# Nanobody design against bacterial ribonuclease P protein

Target, the protein component of ribonuclease P: MLSKAQRLNKAHDFLRIKKQGSFFRTPYFKLAFLKRRDGFPTRIGFIVSNDLGKAVSRNLVRRRLRAIFRKNYDRISSSTDLILIGRIDLAQFDFARLMREVEKALLSARLFKNESL

Starting nanobody, numbered sequentially along the chain: QVQLQESGGGLVQAGDSLRLSCAASGRISSLYDMGWFRQAPGKEREFVAASEGIAFYADSVKGRFTISRNNAKNTVYLQMNSLKPEDTAVYYCVAADFFVNIDDAKNREDYYWGQGTQVTVSS

In silico complex, binder last:
Amino acid sequence: MLSKAQRLNKAHDFLRIKKQGSFFRTPYFKLAFLKRRDGFPTRIGFIVSNDLGKAVSRNLVRRRLRAIFRKNYDRISSSTDLILIGRIDLAQFDFARLMREVEKALLSARLFKNESL
Amino acid sequence: QVQLQESGGGLVQAGDSLRLSCAASGRISSLYDMGWFRQAPGKEREFVAASEGIAFYADSVKGRFTISRNNAKNTVYLQMNSLKPEDTAVYYCVAADFFVNIDDAKNREDYYWGQGTQVTVSS
């Protein structure tokens, strides 16, 4: 699980992304993000609209997304606020498919560190 | 393509409330961030509120305005309480994939803008 310091869920923080951040869209979800310069940990948030499935399905999607981002956390750019916003009912993907799509989007949005060879 | 039509503007006195509505054509509710911008006479357009997930507000309206949306009706609302003369503006309903650089959004061509509704608050 992501720790409290690694979670982004305050309205003020989401507003900062809207003021100063960047955006990357896929057919399935959007990434909104802000690379900070403050040395504090990367923070991850998720928005799954009530339109995108029943509460049980939305909670399943949130749990899967937390697991995917926990797996990738150390590879993600430092000091970054990042929100994943669902565009479709992501419960229609199995976990492996969802993880592959999220990892592809993180790569394409340049949200992985350039430190590994 | 998206068409947005605002309604509910008018002339009110300081301290009054108004509720703005925005009807959207097509299915935009689950695909788009929707919100409100306003433009006072002689000033640039400024962000007021956005609705995606958790509602977001400009500091100048926080605590007085409430944004809501009914995705089944393709409608967004702005409840404006405790209105002040400084709230006098044309209010625009706006849709986008995601609102970014909201403090400098005066000419965003990738946003869909309604035609605006006038709100006038007399002292």
């Amino acid at each position: 699980m992501l720790s409290k310091a690694q979670r982004l869920n305050k309205a003020h923080d989401f507003l900062r992304i809207k003021k100063q951040g960047s955006f990357f869209r896929t057919p399935y979800f959007k990434l909104a993000f802000l690379k900070r310069r403050d040395g504090f940990p990367t923070r991850i948030g998720f928005i799954v609209s009530n339109d995108l499935g029943k509460a049980v399905s939305r909670n399943l999607v949130r749990r899967r997304l937390r697991a995917i981002f926990r797996k990738n956390y150390d590879r993600i750019s430092s000091s970054t606020d990042l929100i994943l916003i669902g565009r479709i009912d992501l419960a229609q993907f199995d976990f492996a498919r969802l993880m592959r799509e999220v990892e592809k989007a993180l790569l394409s949005a340049r949200l992985f560190k350039n430190e590994s060879l | 393509q998206v068409q947005l039509q605002e309604s509910g503007g008018g002339l009110v006195q300081a301290g009054d409330s108004l509720r703005l509505s925005c009807a959207a054509s097509g299915r935009i509710s689950s695909l788009y961030d929707m919100g409100w911008f306003r433009q006072a006479p002689g000033k640039e357009r400024e962000f007021v509120a956005a609705s995606e997930g958790i509602a977001f507000y400009a500091d100048s309206v926080k605590g007085r305005f409430t944004i809501s949306r009914n995705n089944a009706k393709n409608t967004v609302y702005l409840q404006m309480n405790s209105l002040k003369p400084e709230d006098t503006a044309v209010y625009y309903c706006v849709a986008a994939d995601f609102f970014v650089n909201i403090d400098d959004a005066k000419n965003r061509e990738d946003y869909y803008w309604g035609q605006g509704t006038q709100v006038t608050v007399s002292s």

All structures and outcomes here are computed predictions, and no binding was measured.

## The CDR3 loop

Round 1 tries Asn101Ile in the binder's CDR3, where Asn101 makes a backbone-to-backbone hydrogen bond with target Lys18. The variant shows a large loss in predicted affinity against the starting baseline. No reliable bound pose emerges. Since the original bond uses only backbone, the asparagine side chain may matter for shaping the loop.

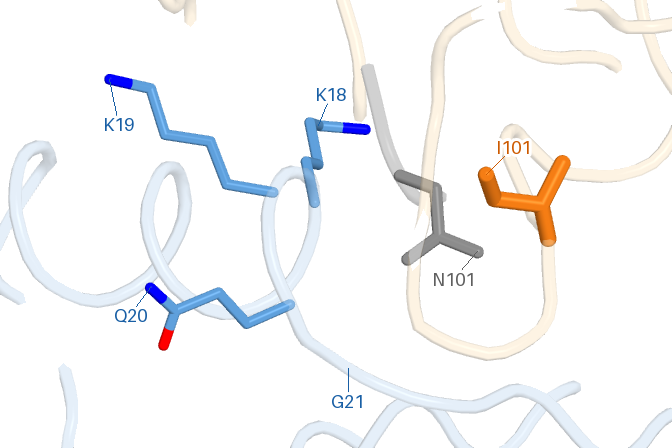
Asn101Ile overlaid on the baseline pose, with the old side chain gray, the new one orange, and target Lys18, Lys19, Gln20 and Gly21 blue. Each close-up shows one of several predicted models, with close polar atoms joined by dashes; the text follows the consensus of the predictions, so the two can differ.

Round 2 makes Asn101Gln, keeping an amide at the position bonded to target Lys18. Predicted affinity declines steeply from the baseline. The binder cannot be placed with confidence, suggesting that an amide one carbon farther out is no replacement.

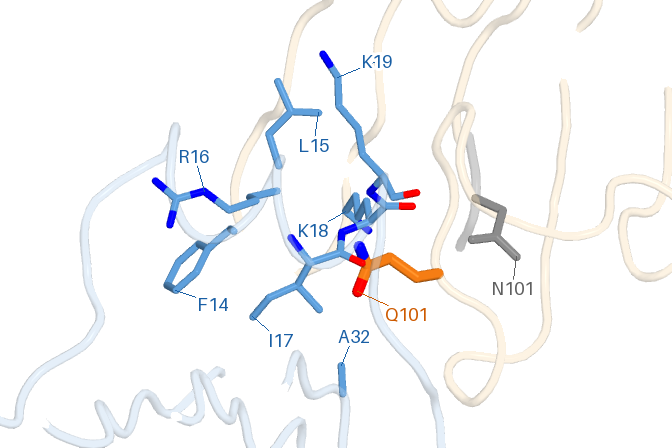
Asn101Gln overlaid on the baseline pose, near target Ile17, Lys18 and Lys19.

Round 3 combines Val100Ile and Ile102Leu. Binder Val100 grazes target Lys18, Gly21, Ser22 and Phe23, while binder Ile102 rests against target Lys18 and Lys19 and shares a backbone hydrogen bond with the former. Modelled binding goes down sharply, leaving no dependable pose. Both substitutions conserve hydrophobicity, so shape is the likelier problem, though neither can be blamed alone.

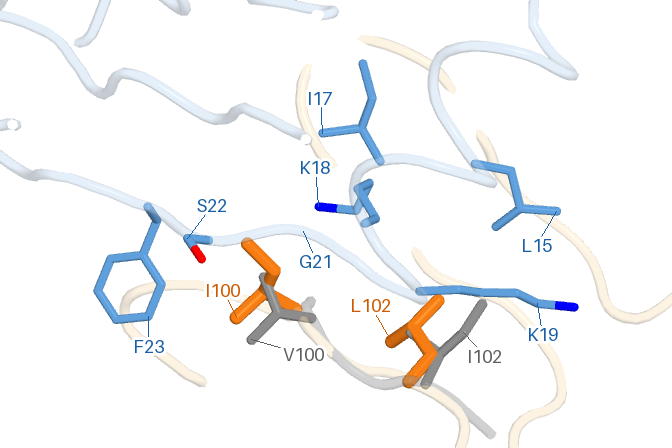
Val100Ile and Ile102Leu beside target Lys18, Lys19, Ser22 and Phe23.

Round 4 tests Asp97Val. Binder Asp97 lies against target Phe23 and Arg25, forms a salt bridge with that arginine, and has a backbone hydrogen bond to target Lys30. The predicted outcome is a large loss, and the pose becomes uncertain. Valine cannot pair with arginine's positive charge, which probably contributes.

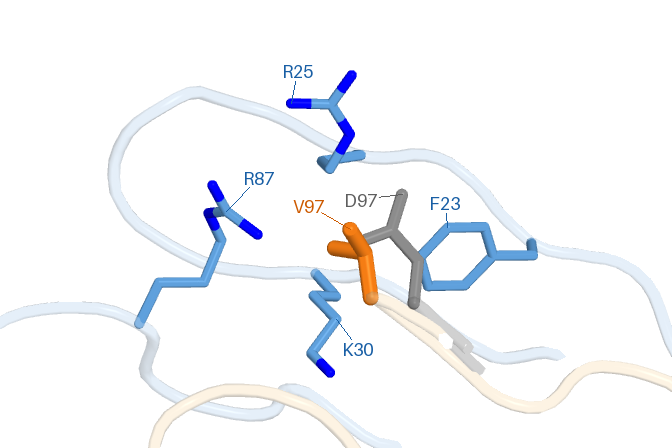
Asp97Val overlaid on the baseline pose, near target Phe23, Arg25 and Lys30.

Round 5 places a small polar residue, Asn101Thr, at the backbone bond to target Lys18. With it, the nanobody is expected to bind far worse. No convincing complex forms, which strengthens the inference that the loop needs asparagine's particular geometry.

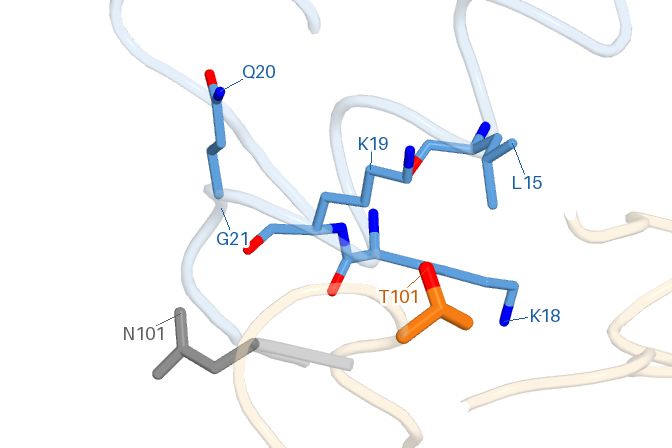
Asn101Thr overlaid on the baseline pose, near target Lys18, Lys19 and Gly21.

## CDR2 and CDR3 at the target's helix and sheet

Round 6 pairs Ile54Leu in CDR2 with Phe98Tyr in CDR3. Binder Ile54 touches target Phe14, and binder Phe98 sits between the target's helix (Ile17, Lys18) and strands (Phe23, Ala32, Ile85). Predicted affinity rises, and both substitutions enter the baseline. Leu54 now reaches target Ala11 as well, while Tyr98 keeps every contact except target Ile17. Broader helix packing or a hydroxyl near the lysine could help, but this round cannot separate them.

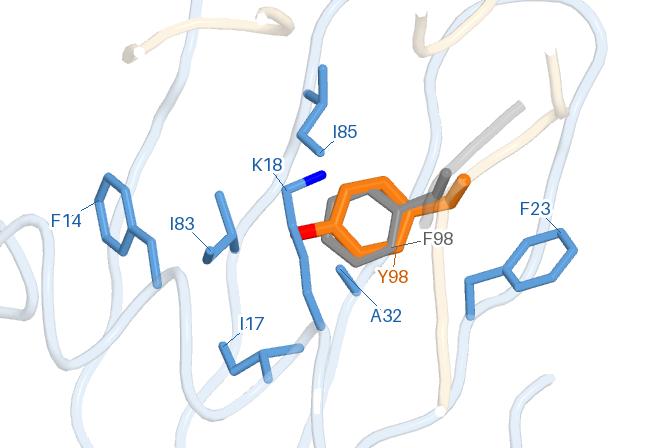
Phe98Tyr among target Ile17, Lys18, Phe23, Ala32 and Ile85.

Round 7 tries Asp97Tyr, replacing the carboxylate paired with target Arg25 and lying beside target Phe23. The variant shows a large loss in computed affinity and has no trustworthy pose. A ring apparently replaces the charge no better than valine does.

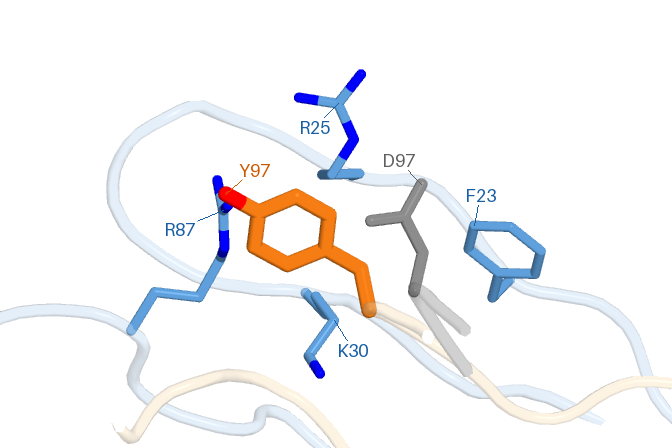
Asp97Tyr overlaid on the baseline pose, near target Phe23, Arg25 and Lys30.

Round 8 makes the reversion Tyr98Phe, removing the hydroxyl from the ring that contacts target Lys18, Phe23, Ala32 and Ile85. Predicted affinity declines from the baseline, although phenylalanine regains target Ile17. Because binder Leu54 stays, this isolates a benefit from tyrosine. The contacts do not explain it, though a polar ring tip may suit the neighboring lysine.

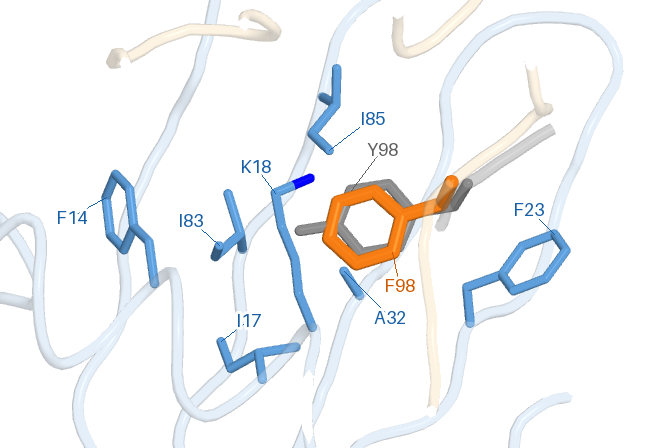
Tyr98Phe among target Ile17, Lys18, Phe23, Ala32 and Ile85.

## CDR1 and the interface rim

Round 9 introduces Leu31Asp and Asp33Asn in CDR1. Binder Leu31 leans on target Arg87, and binder Asp33 forms a salt bridge with target Lys18. Modelled binding drops steeply, and the binder's placement is unresolved. Losing the leucine's packing, neutralizing the aspartate, or both could be responsible.

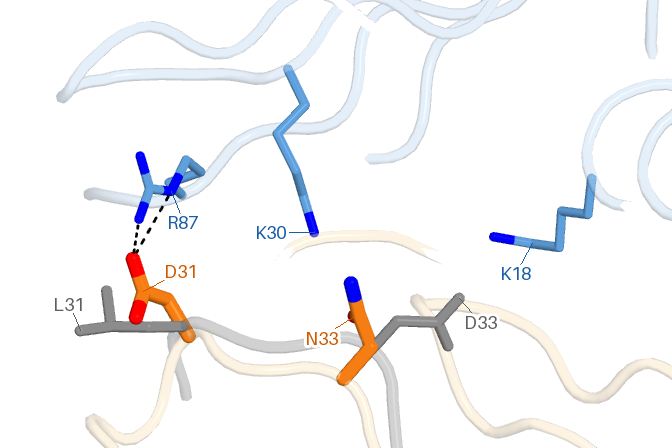
Leu31Asp and Asp33Asn with target Lys18, Lys30 and Arg87.

Round 10 tests Ser30Lys, at a serine that only brushes target Asp51 and Arg87. Relative to the baseline, the predicted outcome is a large loss. The lysine finds no stable partner. Contacts alone do not account for the drop, but added positive charge may be unwelcome near target Arg87.

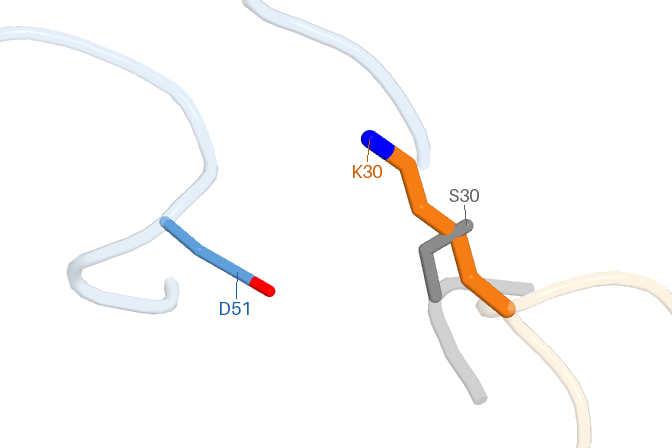
Ser30Lys near target Asp51.

Round 11 makes Tyr57Arg in CDR2, where the tyrosine has only glancing contact with target Leu15. The nanobody is expected to bind much worse, and no reliable pose is found. So marginal a contact explains little, and the ring may instead support the binder's own structure.

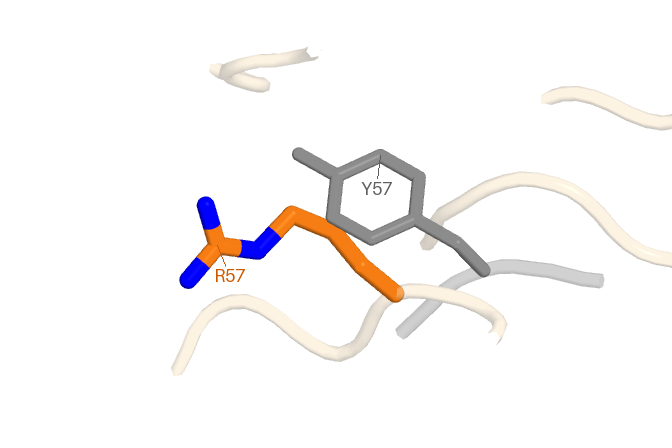
Tyr57Arg, with no target residue close enough to be drawn.

## CDR3 around target Phe23

Round 12 combines Tyr98Ile and Val100Tyr. In this baseline, binder Tyr98 meets target Lys18, Phe23, Ala32 and Ile85, and binder Val100 rests on target Ser22 and Phe23. Computed affinity falls a long way, with no well-defined complex. Isoleucine may underfill the ring's site, or tyrosine may crowd the strand.

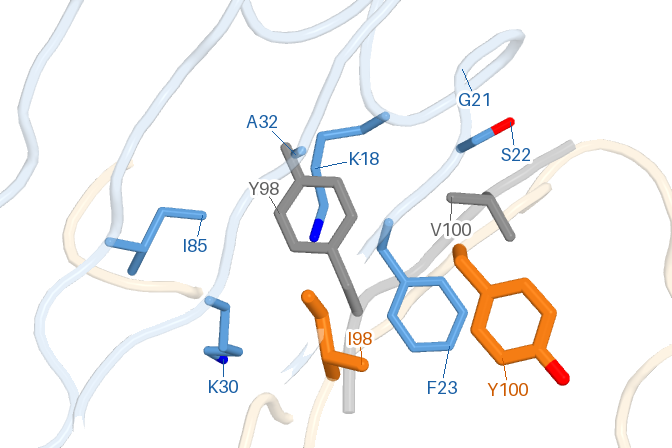
Tyr98Ile and Val100Tyr with target Lys18, Ser22, Phe23, Ala32 and Ile85.

Round 13 joins Asp97Val with Asp103Glu, replacing aspartates that form salt bridges with target Arg25 and Lys19, respectively. The variant shows a large loss in predicted affinity and lacks a credible pose. Asp97Val was already damaging alone, so little can be concluded about Asp103Glu.

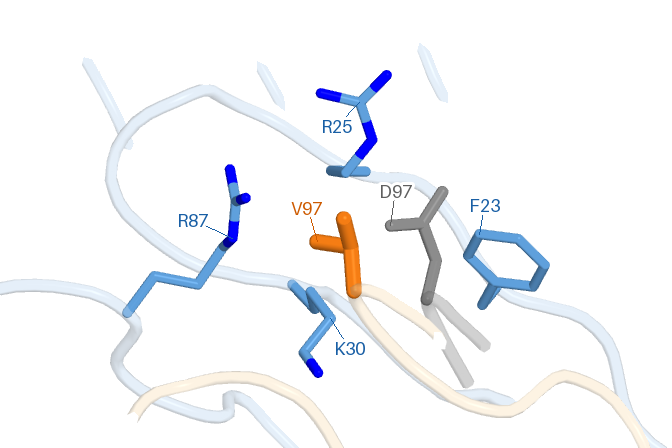
Asp97Val overlaid on the baseline pose, near target Phe23, Arg25 and Lys30.

## CDR2 around target Phe14

Round 14 tries Phe56Ile, at a ring lying on the target's helical residues Ala11, Phe14, Leu15 and Lys18. Predicted affinity improves, and Ile56 joins the baseline. It touches the same residues, so the contacts leave the gain unexplained. A smaller, branched hydrophobe may simply fit the helix surface more comfortably.

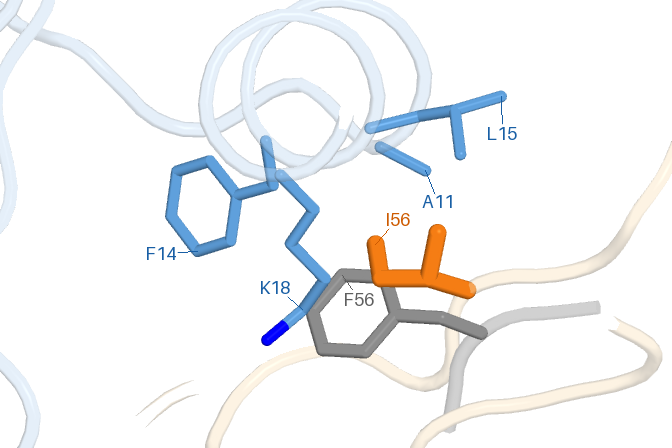
Phe56Ile against target Ala11, Phe14, Leu15 and Lys18.

Round 15 shifts a negative charge with Glu52Ser and Gly53Glu. Binder Glu52 forms a salt bridge with target Lys30 and contacts target Ile85, while binder Gly53 skims target Ile47. Modelled binding goes down. Ser52 hydrogen-bonds to target Lys18, and Glu53 pairs with that lysine while touching target Phe14, Ile47 and Ile85.

Elsewhere, binder Asp97 gains a salt bridge to target Lys30, and binder Tyr98 a hydrogen bond to target Lys18. However, binder Ala50, Ile56 and Asn71 lose their packing against target Lys18, Ala11 and Asp51, respectively. The new polar bonds perhaps fail to repay the lost packing and the cost of burying a glutamate among hydrophobic residues.

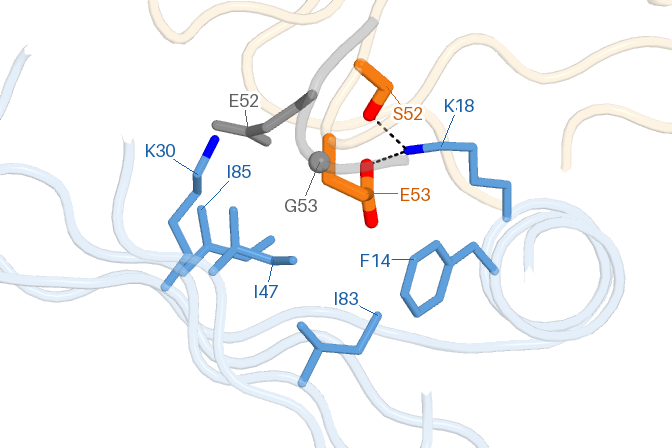
Glu52Ser and Gly53Glu with target Phe14, Lys18, Lys30, Ile47 and Ile85.

## Outer CDR1 and central CDR3

Round 16 pairs Arg27Ser with Asn101Gly. Binder Arg27 has no consistent target contact, while binder Asn101 retains its backbone bond to target Lys18. The predicted outcome is a large loss, with no settled pose. Glycine may loosen the loop, in keeping with the other Asn101 replacements, but its effect is not isolated.

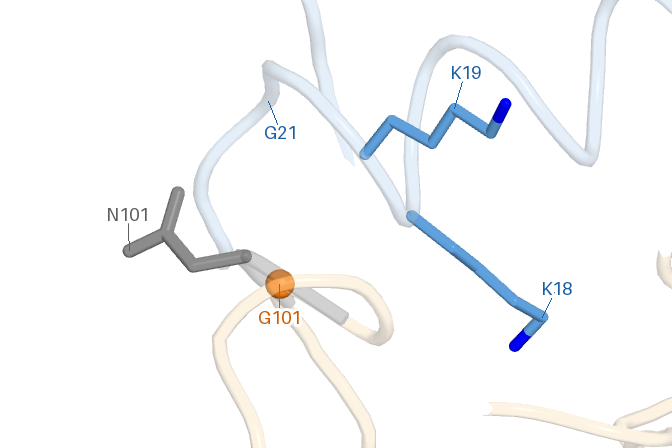
Asn101Gly overlaid on the baseline pose, near target Lys18, Lys19 and Gly21.

Round 17 combines Arg27Gly, at the same unengaged position, with Tyr98Arg, at the ring contacting target Lys18, Phe23, Ala32 and Ile85. The nanobody is expected to bind far worse and cannot be positioned reliably. Arginine probably suits neither the hydrophobic site nor the adjacent lysine, although losing binder Arg27 may also matter.

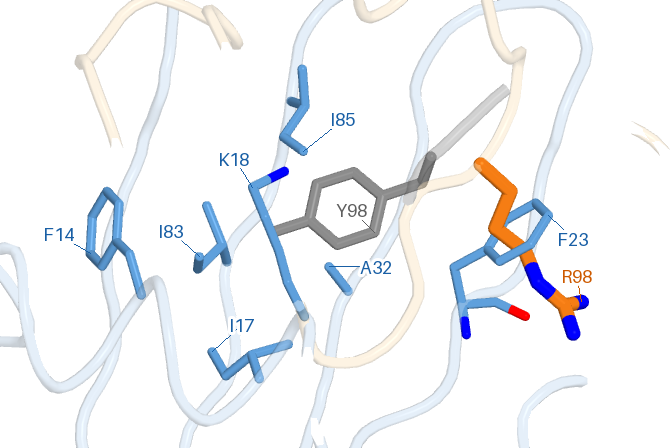
Tyr98Arg overlaid on the baseline pose, among target Lys18, Phe23, Ala32 and Ile85.

## The whole interface

The best design carries Ile54Leu, Phe56Ile and Phe98Tyr. It is predicted to bind far better than the start, with moderate confidence in the modelled interface.

Final sequence: QVQLQESGGGLVQAGDSLRLSCAASGRISSLYDMGWFRQAPGKEREFVAASEGLAIYADSVKGRFTISRNNAKNTVYLQMNSLKPEDTAVYYCVAADYFVNIDDAKNREDYYWGQGTQVTVSS

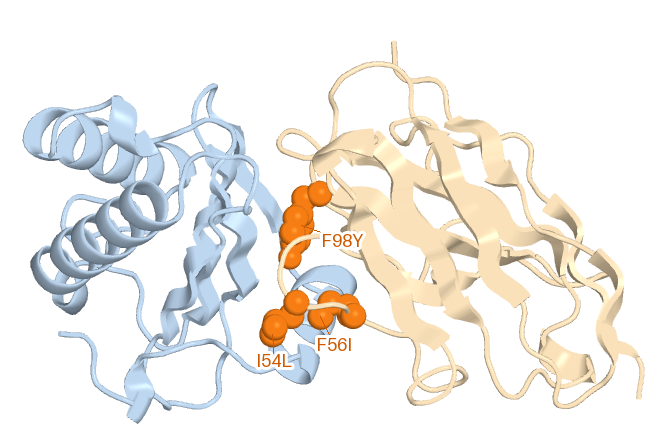
The final complex, with the target pale blue, the binder pale orange, and binder Leu54, Ile56 and Tyr98 as orange spheres.

The predictions favor a hydrophobic center flanked by acidic side chains. Binder position 98 prefers an aromatic ring between the target's helix and sheet, with tyrosine ahead of phenylalanine. Against the helix around target Phe14 and Leu15, binder position 56 prefers isoleucine to phenylalanine. Leucine fits at 54, though its separate benefit is untested. Binder Asp33, Glu52 and Asp97 pair with target Lys18, Lys30 and Arg25, respectively, and the case for keeping the acid is clearest at 97. Binder Asn101 and Ile102 hold the backbone of target Lys18.

The predictions disfavor replacing binder Asn101 or Asp97 and introducing lysine at 30 or arginine at 57. Paired substitutions also caution, less directly, against reshaping binder Val100 and Ile102, removing the ring at 98, or moving the acid from 52 to 53.